# Fitting an antibody to a DUF1579 protein

Our target is a DUF1579 domain-containing protein from Actinomycetes. The site spans several strands and their neighboring loops, mixing aromatic, polar and charged side chains.

Here is the target: MTSNCRSTLFDGGANLDEIVFPTKDFSGLTLRLYDTERDEWSLNWVNSLTGRMSPSIVGRFGPNGIGEFHGEEIHQGASVRCRFIWSGITADSARWEQAFSTTGGGWETNWIMDFRRTA

And here is our starting antibody Fv: VH: QVQLVQSGAEVKKPGSSVKVSCKASGGNFDYDFLSWVRQAPGQGLEYLGEVVAIKGKTNYNKKFKGRVTITADKSTSTAYMELSSLRSEDTAVYYCARDEKFDGRGLFLLQYWGQGTMVTVSS VL: DVVMTQSPLSLPVTLGQPASISCRSSQSLVDEYGTNYLNWFQQRPGQSPRRLIYKAMFRASGVPDRFSGSGSGTDFTLKISRVEAEDVGVYYCMQEYKAPVTFGQGTKLEIK

Predicted starting complex, target first:
């Protein structure tokens, strides 16, 4: 799988990345947008099979620099809860964690990525 | 709940073809990847290929050199694997499998498996 | 094709004792983000395979915590902290980083 570099847009008020799933002809784009009035970020995802934007997931960064986002994802035709955590953010690096909860109970982390700025 | 039910066992002669079906229920068939994996008696697992139903797009393991055809029928939620020019070494259990897909955010290969279909190729 | 090599191929274990299975790939399976595209499957006698571990270290839903995965790049390990009777079967590693998807030869776990 090859992930494209994140693009910083709107003087830091937006960014865009692409995740390509290695052995599949399947990818997704995430556009992240800062809402200056609400002081929060939205995560706006579209996958290559549908070309249709999923409903936004919103969240904000706390004073410790950790961003936590909550929403719902479609899992085998049913809604499940999702959680995304951005942490360890520096000028050139960040960590992203994804977790799902399919029973309304515990969170199960299913993906961890460490991003680094390439330019 | 995701279920995959495969067609019954087949006995075939060398040089013929076999077509195995895999009826899927649960999930969103049109946007899921349906894969085929085989296992010769006493041997390990071998990936054959996959299809995504909405586009009909396939990816095949090149080792089968055009002998395998994988298709999907959206109207019946059924995937098919056809293997032609059968040889004795094609004797195996053939499994269909379905990825665990979270719309837009994750793809986890081969989460759900059918019960397997024994194909015996003998003269 | 990426060749996946498992060791040992046969693993007799005493009930309640730990077990460890090694998997080596002929090419690196880690991407620039540290994601390892390595899975472990269990196949109990007479059953279809079942996913145990994905992305080298995450347990699939419903998999007991006595199973754990580790490793990165070309060397990976599946561990069972305390082997139970229901753990008898064949264990396969599988890579999904380079097409085609390929499996290891399998490790047969048996109770002594």
């Amino acid at each position: 799988m090859t992930s494209n570099c994140r693009s910083t847009l709107f003087d830091g008020g937006a960014n865009l990345d692409e995740i390509v799933f290695p052995t599949k002809d399947f990818s997704g784009l995430t556009l992240r947008l800062y809402d200056t009035e609400r002081d929060e970020w939205s995560l706006n995802w579209v996958n290559s099979l549908t070309g249709r934007m999923s409903p936004s997931i919103v969240g904000r960064f706390g004073p410790n620099g950790i961003g936590e986002f909550h929403g719902e994802e479609i899992h085998q035709g049913a809604s499940v809860r999702c959680r995304f955590i951005w942490s360890g953010i520096t000028a050139d690096s960040a960590r992203w964690e994804q977790a799902f909860s399919t029973t309304g109970g515990g969170w199960e982390t299913n993906w961890i990525m460490d991003f680094r700025r390439t330019a | 709940q995701v279920q995959l039910v495969q067609s019954g066992a087949e006995v075939k002669k060398p040089g013929s073809s076999v077509k195995v079906s895999c009826k899927a229920s649960g999930g969103n068939f049109d946007y899921d990847f349906l894969s085929w994996v085989r296992q010769a008696p006493g041997q390990g697992l071998e990936y054959l290929g996959e299809v995504v139903a909405i586009k009909g797009k396939t990816n095949y393991n090149k080792k089968f050199k055009g002998r395998v055809t994988i298709t999907a029928d959206k109207s019946t939620s059924t995937a098919y694997m056809e293997l032609s020019s059968l040889r004795s070494e094609d004797t195996a259990v053939y499994y269909c499998a379905r990825d665990e897909k979270f719309d837009g955010r994750g793809l986890f290969l081969l989460q759900y498996w059918g019960q397997g279909t024994m194909v015996t190729v003998s003269s | 094709d990426v060749v996946m090599t498992q060791s040992p191929l046969s693993l007799p274990v005493t009930l309640g004792q730990p077990a460890s299975i090694s998997c080596r790939s002929s090419q690196s399976l880690v991407d620039e983000y540290g994601t390892n595209y390595l899975n472990w499957f269990q196949q109990r006698p007479g059953q279809s395979p079942r996913r145990l571990i994905y992305k080298a270290m995450f347990r699939a839903s419903g998999v007991p915590d006595r199973f754990s995965g580790s490793g990165s790049g070309t060397d990976f390990t599946l561990k069972i902290s305390r082997v139970e009777a229901e753990d008898v079967g064949v264990y396969y590693c599988m890579q999904e980083y380079k097409a085609p998807v390929t499996f290891g030869q399998g490790t047969k776990l048996e109770i002594k």

All structures and binding outcomes here are computed predictions rather than measurements. Heavy- and light-chain residues carry the prefixes H: and L:, unprefixed residues belong to the target, and numbering runs sequentially along each chain. Each mutant is built on the best design so far, which we call the template.

## 1. CDR-H3 and CDR-L1

We begin with H:F102P/H:R105P/L:Y37W, which leaves predicted affinity about as it is. H:Phe102 rests against His75, Val80 and Phe100, and proline gives these up. H:Pro105 keeps only Trp45 among the arginine's partners. Meanwhile, the larger ring of L:Trp37 trades Pro22 for Trp111, which may offset the losses. The starting design remains our template.

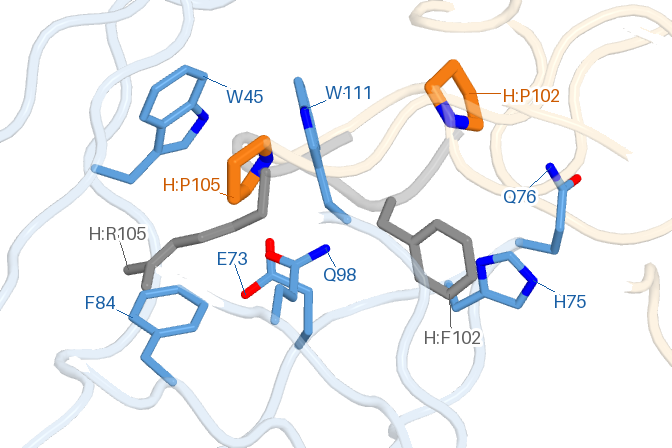
H:R105P and H:F102P with Trp45, His75 and Gln98, showing old side chains in gray, new ones in orange and target residues in blue. Throughout, dashed lines are the polar contacts of just the one model drawn; the text follows the consensus of the predictions, so the two can differ.

## 2. CDR-H3 and CDR-L3

Introducing H:K101M/H:G104Y/L:A99S raises predicted affinity. H:Gly104 offers just a backbone hydrogen bond to Trp45, whereas tyrosine lies against Ser54, Pro55, Ile57, Glu73 and Cys82 and hydrogen-bonds to the Pro55 backbone. H:Met101 keeps Phe26 and adds Leu49, both suitable neighbors for a nonpolar chain. L:Ser99, like alanine, only grazes Thr23. Filling space with tyrosine seems the likeliest gain, though we cannot separate the substitutions. This mutant becomes the template.

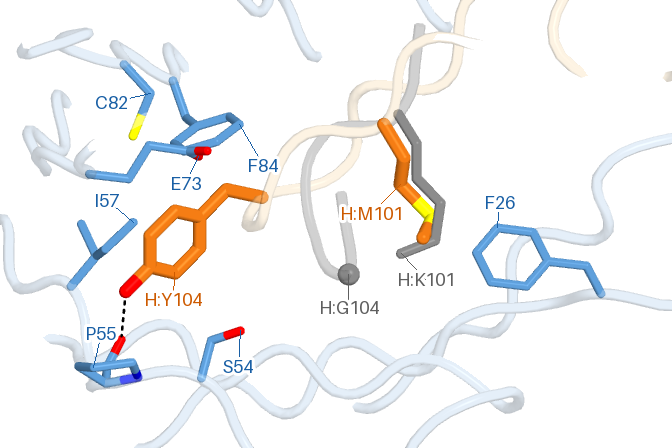
H:G104Y and H:K101M with Phe26, Pro55 and Ile57, the old binder overlaid on the new pose.

## 3. CDR-H3 and CDR-L1

The binder with H:M101Q/H:F102Q/L:Y37F should bind far less avidly than the template. H:Gln101 exchanges Leu49 packing for a hydrogen bond to Asn47, H:Gln102 loses Glu73 and Val80, and L:Phe37 lets go of Pro22. Nearby backbone bonds to Glu73 also disappear. Flexible amides are probably poor replacements for hydrophobic groups here. We keep the template.

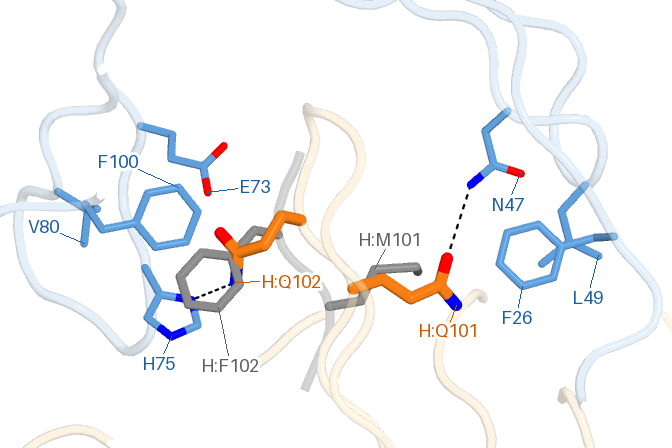
H:F102Q and H:M101Q with Phe26, Asn47, His75 and Val80.

## 4. CDR-H3 and CDR-L3

Next comes H:F102P/H:R105P/L:E96D, which weakens modelled affinity. H:Pro102 retains Glu73 but loses His75, Val80 and Phe100. H:Pro105 cannot make arginine's side-chain hydrogen bonds to Thr30 and Gln98, and L:Asp96 stays as peripheral as the glutamate. Why are these prolines tolerated in mutant 1? Perhaps L:Trp37 compensates there, but the template differs too. Nothing carries forward.

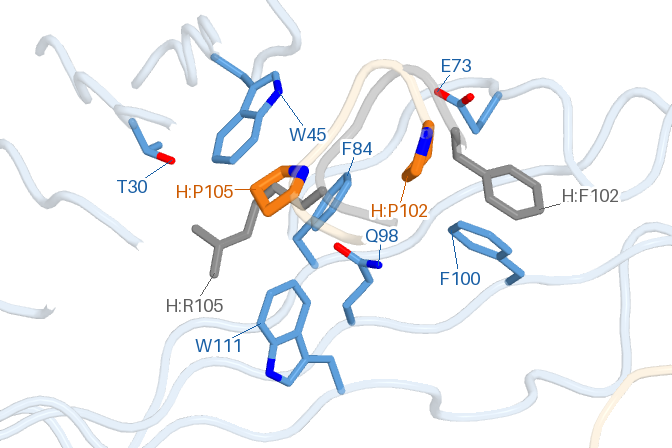
H:R105P and H:F102P with Thr30, Trp45, Glu73 and Gln98.

## 5. CDR-H3 and CDR-L3

Introducing H:D103E/H:L107V/L:S99Q keeps predicted affinity roughly level. The longer H:Glu103 bonds to Ser54 through its side chain instead of its backbone, and L:Gln99 reaches the Thr23 backbone. The shorter H:Val107 holds Phe21 but loses Phe26. Gains and losses plausibly cancel, and the template stands.

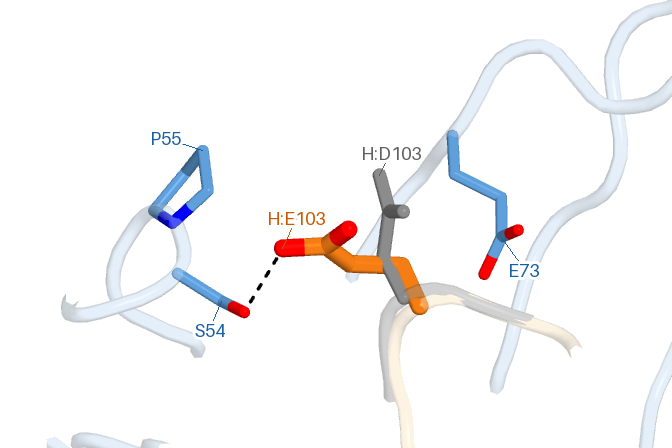
H:D103E with Ser54, Pro55 and Glu73.

## 6. CDR-H2 and CDR-L3

With H:K55R/L:E96D, we expect the binder to hold the target more avidly than the template does. H:Lys55 simply leans on Leu49. Arginine keeps that contact, and its guanidinium donates hydrogen bonds to the backbones of Ser48 and Leu49. L:Asp96 now makes a backbone hydrogen bond to Thr23, which it does not in mutant 4. Either change could contribute, and both enter the template.

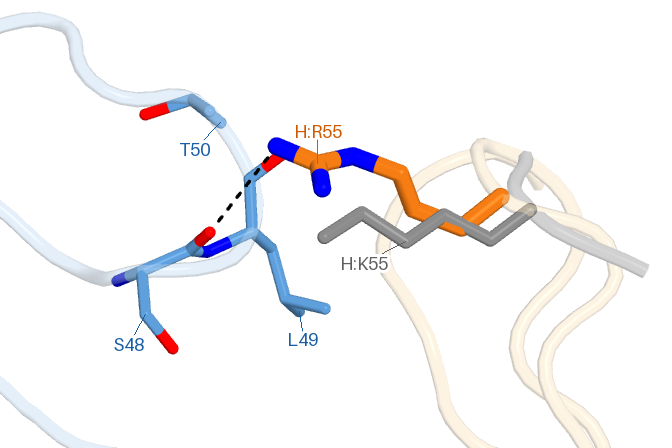
H:K55R with Ser48, Leu49 and Thr50.

## 7. CDR-H3, CDR-L2 and CDR-L3

Now take H:F108H/L:K55F/L:K98Q, which sharply weakens predicted affinity. H:Phe108 sits against Phe100 and Asn110, while the smaller, more polar histidine finds no lasting partner. H:Arg105 also loses hydrogen bonds to Thr30 and Gln98. L:Phe55 still meets Trp111 and L:Gln98 still only brushes Thr23, so suspicion falls on CDR-H3, although removing two positive charges could matter too. We set this mutant aside.

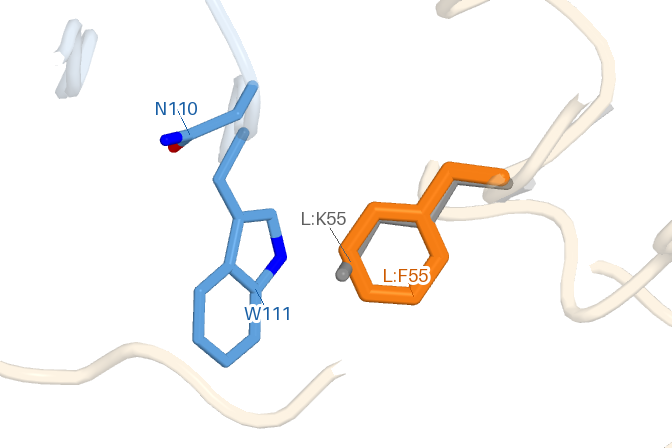
L:K55F with Asn110 and Trp111.

## 8. Neighbors in CDR-H3

Introducing H:F102L/H:D103E lowers computed affinity. H:Leu102 retains Glu73 and Phe100 but misses His75 and Val80, suggesting that the ring's breadth matters as well as its hydrophobicity. H:Glu103 gains a side-chain bond to Ser54 and loses the backbone bond to Trp45. A salt bridge appears between H:Arg105 and Asp17, apparently without making up the difference. The template is unchanged.

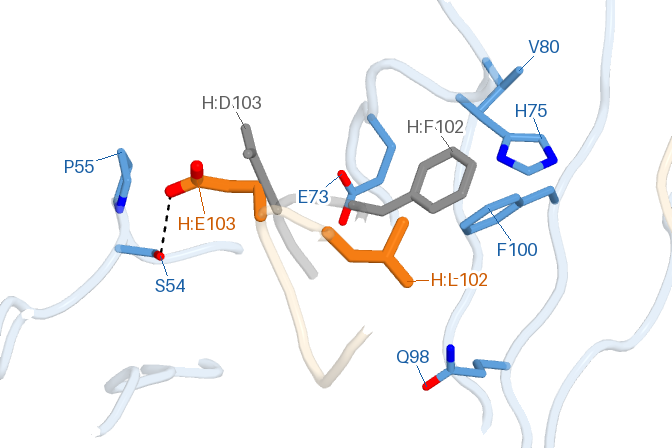
H:D103E and H:F102L with Ser54, Glu73, His75 and Val80.

## 9. CDR-L1 and CDR-L3

The binder with L:G34S/L:Y37W/L:D96Y is predicted to bind more avidly than the template. Where glycine has no stable partner, L:Ser34 hydrogen-bonds to Asp114. L:Trp37 keeps Pro22 and extends its broad indole to Trp111. L:Tyr96 gives up the backbone bond to Thr23, while L:Lys55 gains a bond to the Asn110 backbone. The CDR-L1 contacts offer the readiest explanation, and all three substitutions join the template.

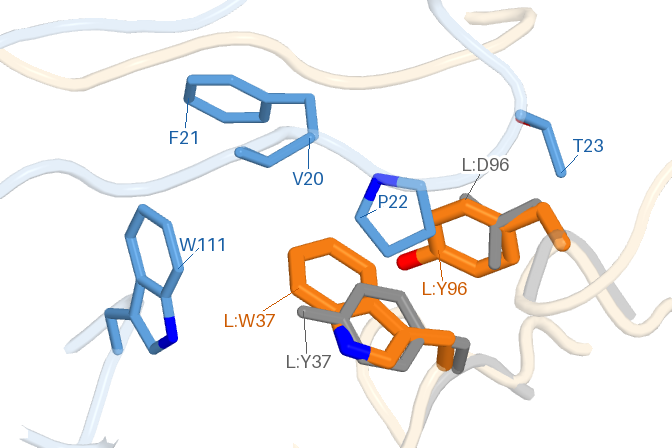
L:Y37W and L:D96Y with Pro22, Thr23 and Trp111.

## 10. CDR-H2, CDR-H3 and the light framework

Consider H:E50H/H:F102D/L:Y54V, which greatly weakens predicted affinity. H:His50 replaces a salt bridge to Lys24 with a hydrogen bond to Asp25. H:Asp102 abandons the ring's packing and puts a negative charge near Glu73, where repulsion is likely. The small L:Val54 scarcely reaches Asn110, the tyrosine's partner. Any of these could hurt, and we keep none.

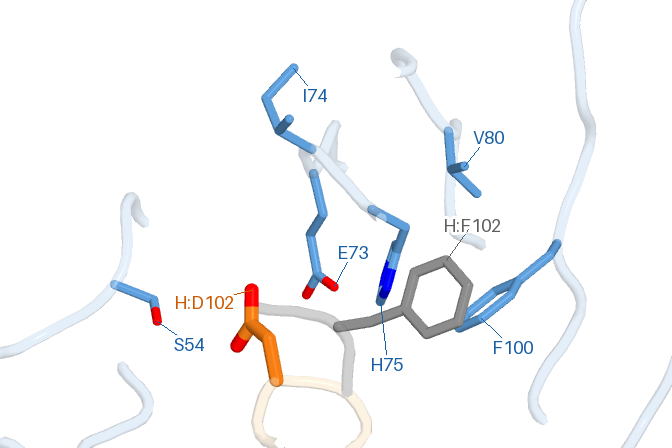
H:F102D with Glu73, His75, Val80 and Phe100.

## 11. CDR-H3, CDR-L1 and CDR-L2

Putting H:D103Y/L:S34R/L:F58R into the binder lowers its modelled affinity. Some of the chemistry looks attractive: L:Arg34 forms a salt bridge with Asp114, and H:Tyr103 removes a negative charge beside Glu73. But H:Tyr103 loses the backbone bond to Ser54, and L:Arg58, though bonded to the Thr109 backbone, loses phenylalanine's contact with Trp111. That aromatic packing may be worth more than the new charge pair. We retain the template.

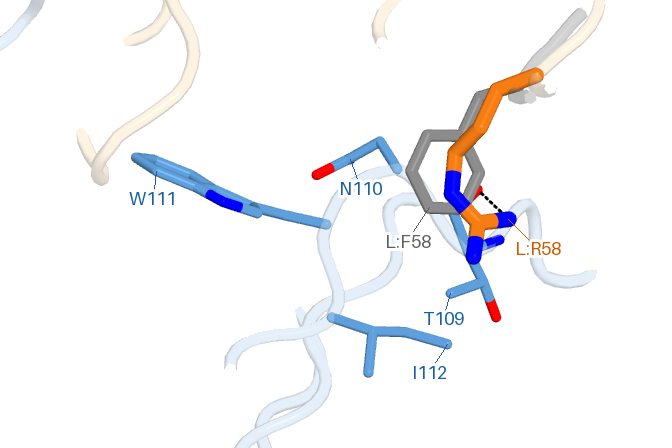
L:F58R with Thr109, Asn110, Trp111 and Ile112.

## 12. CDR-H3 and CDR-L1

The mutant H:Y104W/H:L107F/L:Y33R is expected to bind less avidly than the template. H:Trp104 gains Leu43 and Trp45 but leaves Ser54, Pro55 and Cys82, losing tyrosine's hydrogen bond. H:Phe107 loses Phe21. L:Arg33 preserves most of its predecessor's contacts, except the bond to Ser3. Extra bulk may unsettle CDR-H3, since H:Arg105 also parts from Phe84 and Trp96. The template stays.

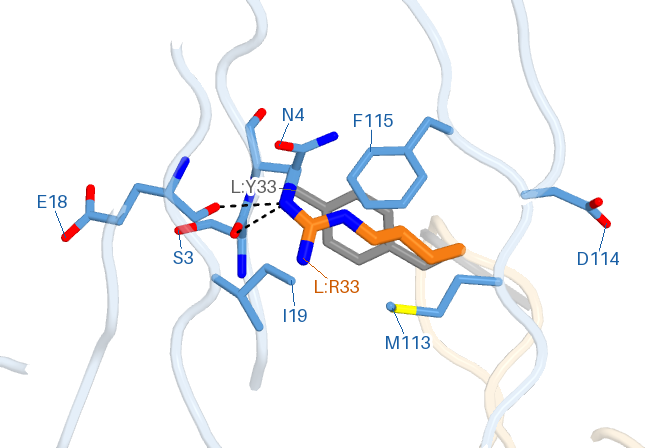
L:Y33R with Ser3, Asn4, Glu18 and Phe115.

## 13. CDR-H2, CDR-L1 and CDR-L2

As for H:N59S/L:E32F/L:K55D, it weakens predicted affinity severely. The long L:Lys55 lies against Trp111 and donates a hydrogen bond to the Asn110 backbone, and the short, acidic aspartate does neither. L:Phe32 loses glutamate's hold on Asn4 and settles against Arg116. H:Asn59 is marginal to begin with and serine has no stable contact, so the light chain probably explains more of the drop. We discard these substitutions.

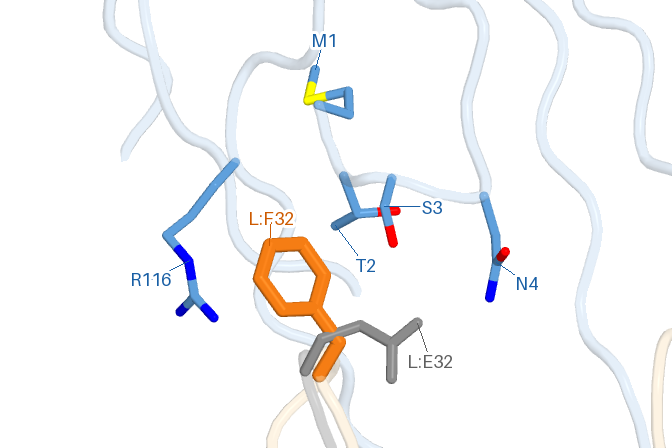
L:E32F with Ser3, Asn4 and Arg116.

## 14. CDR-H3 and CDR-L3

Introducing H:F102E/H:R105S/L:Y97F lowers computed affinity by a wide margin. H:Glu102 merely skims the surface near His75. H:Ser105 still bonds to Gln98, but loses Thr30 and the aromatic surroundings of Trp45, Phe84 and Trp96. L:Phe97 shifts from Pro22 to Met1. Stripping so much packing from CDR-H3 is the probable cost, and the template holds.

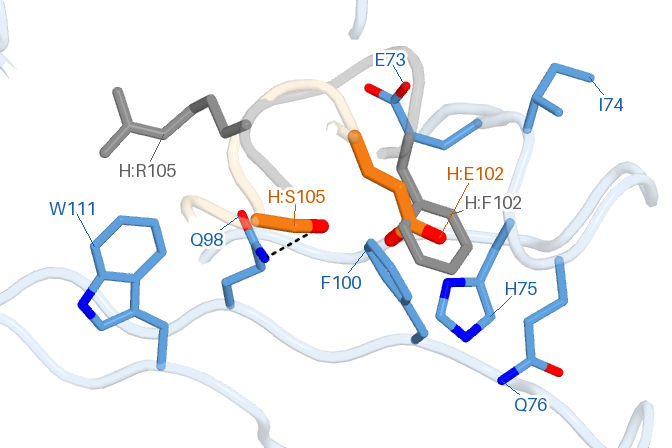
H:R105S and H:F102E with Glu73, His75, Gln98 and Phe100.

## 15. CDR-H2, CDR-L1 and CDR-L3

The binder with H:K57N/L:W37Y/L:V101Q is predicted to bind much less avidly than the template. H:Asn57 reduces the Asp25 salt bridge to a hydrogen bond. Returning to L:Tyr37 forfeits Trp111, while L:Gln101 meets Thr23 as valine does. This fits a useful role for L:Trp37, as mutants 1 and 9 suggest, but the lost salt bridge may matter as much. We stay with the template.

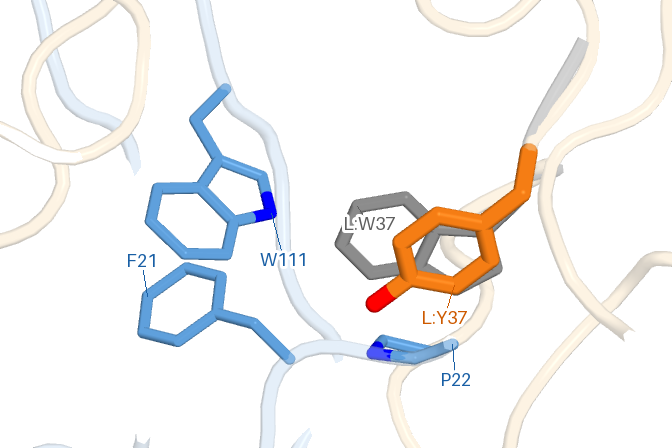
L:W37Y with Phe21, Pro22 and Trp111.

## 16. CDR-H3 and CDR-L3

Look now at H:R105I/L:S99H, which strongly weakens modelled affinity. H:Ile105 touches Gln98 and Phe100, but loses arginine's hydrogen bonds and its packing with Trp45, Phe84 and Trp96. L:His99, like serine, hardly engages Thr23, though nearby L:Val101 loses that residue. Hydrophobicity alone seems unable to replace arginine's reach and polar tip. Neither substitution is kept.

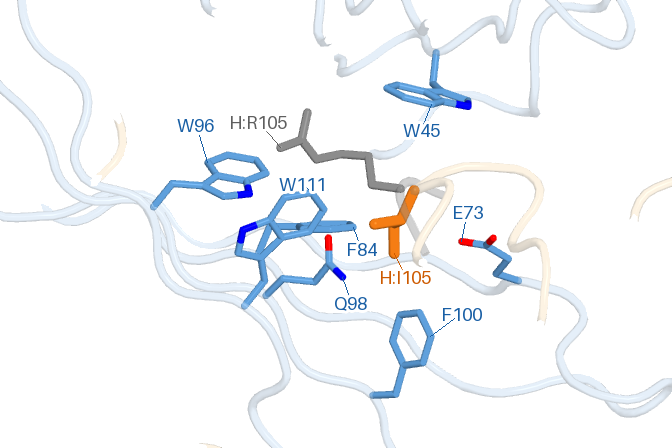
H:R105I with Trp45, Phe84, Trp96 and Gln98.

## 17. CDR-H1 and CDR-L1

Introducing H:G27Y/L:Y33D lowers predicted affinity. H:Tyr27 gains packing against Gln76, which glycine only brushes. L:Asp33 keeps Met113, Phe115 and the backbone pairing with Asp114, but loses Asn4, Ile19 and the hydrogen bonds to the Ser3 and Glu18 backbones. Aspartate is probably too short, and it lacks tyrosine's hydrogen-bond donor. The template remains.

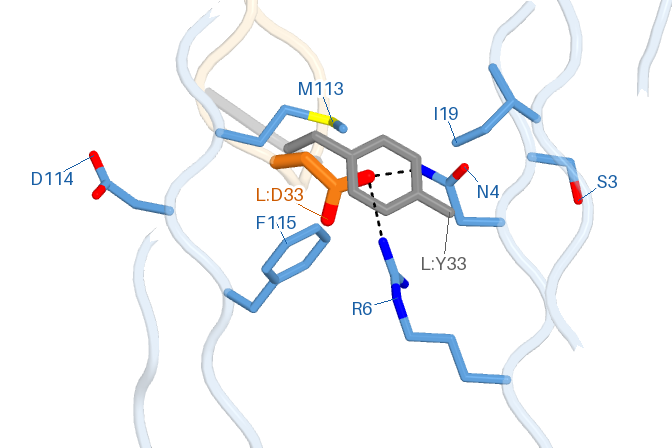
L:Y33D with Ser3, Ile19, Met113 and Phe115.

## What this target wants

Our best design is mutant 9, predicted to bind far better than the start. Relative to that start, it carries H:K55R/H:K101M/H:G104Y/L:G34S/L:Y37W/L:E96Y/L:A99S.

Here is its sequence: VH: QVQLVQSGAEVKKPGSSVKVSCKASGGNFDYDFLSWVRQAPGQGLEYLGEVVAIRGKTNYNKKFKGRVTITADKSTSTAYMELSSLRSEDTAVYYCARDEMFDYRGLFLLQYWGQGTMVTVSS VL: DVVMTQSPLSLPVTLGQPASISCRSSQSLVDEYSTNWLNWFQQRPGQSPRRLIYKAMFRASGVPDRFSGSGSGTDFTLKISRVEAEDVGVYYCMQYYKSPVTFGQGTKLEIK

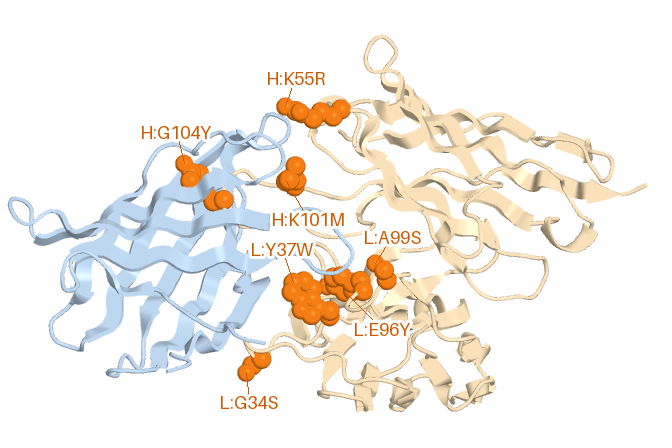
The final complex, with the target in pale blue, the binder in pale orange and side chains that differ from the start as orange spheres.

Because substitutions always arrive together, our preferences for individual positions are inferences. In CDR-H3, the predictions favor an aromatic ring at H:102 against His75, Val80 and Phe100, tyrosine at H:104 beside Pro55, arginine at H:105 reaching past aromatic residues to Thr30 and Gln98, and phenylalanine at H:108. Nonpolar H:Met101 and H:Leu107 cover Phe26. Nearby, the models favor complementary charges, with H:Glu50 and H:Asp99 facing Lys24 and H:Lys57 facing Asp25. H:Arg55 is retained, although its hydrogen bonds do not persist in the final model.

On the light chain, the predictions favor surrounding Trp111 with the rings of L:Trp37 and L:Phe58 and the long chain of L:Lys55. L:Tyr33 and the small, polar L:Ser34 engage the strand around Asp114.

The predictions argue against polar or acidic residues at H:102, shorter side chains at H:105, more bulk at H:104 and H:107 together, and aspartate at L:33 or L:55. They also discourage trading established salt bridges or aromatic packing for a new hydrogen bond.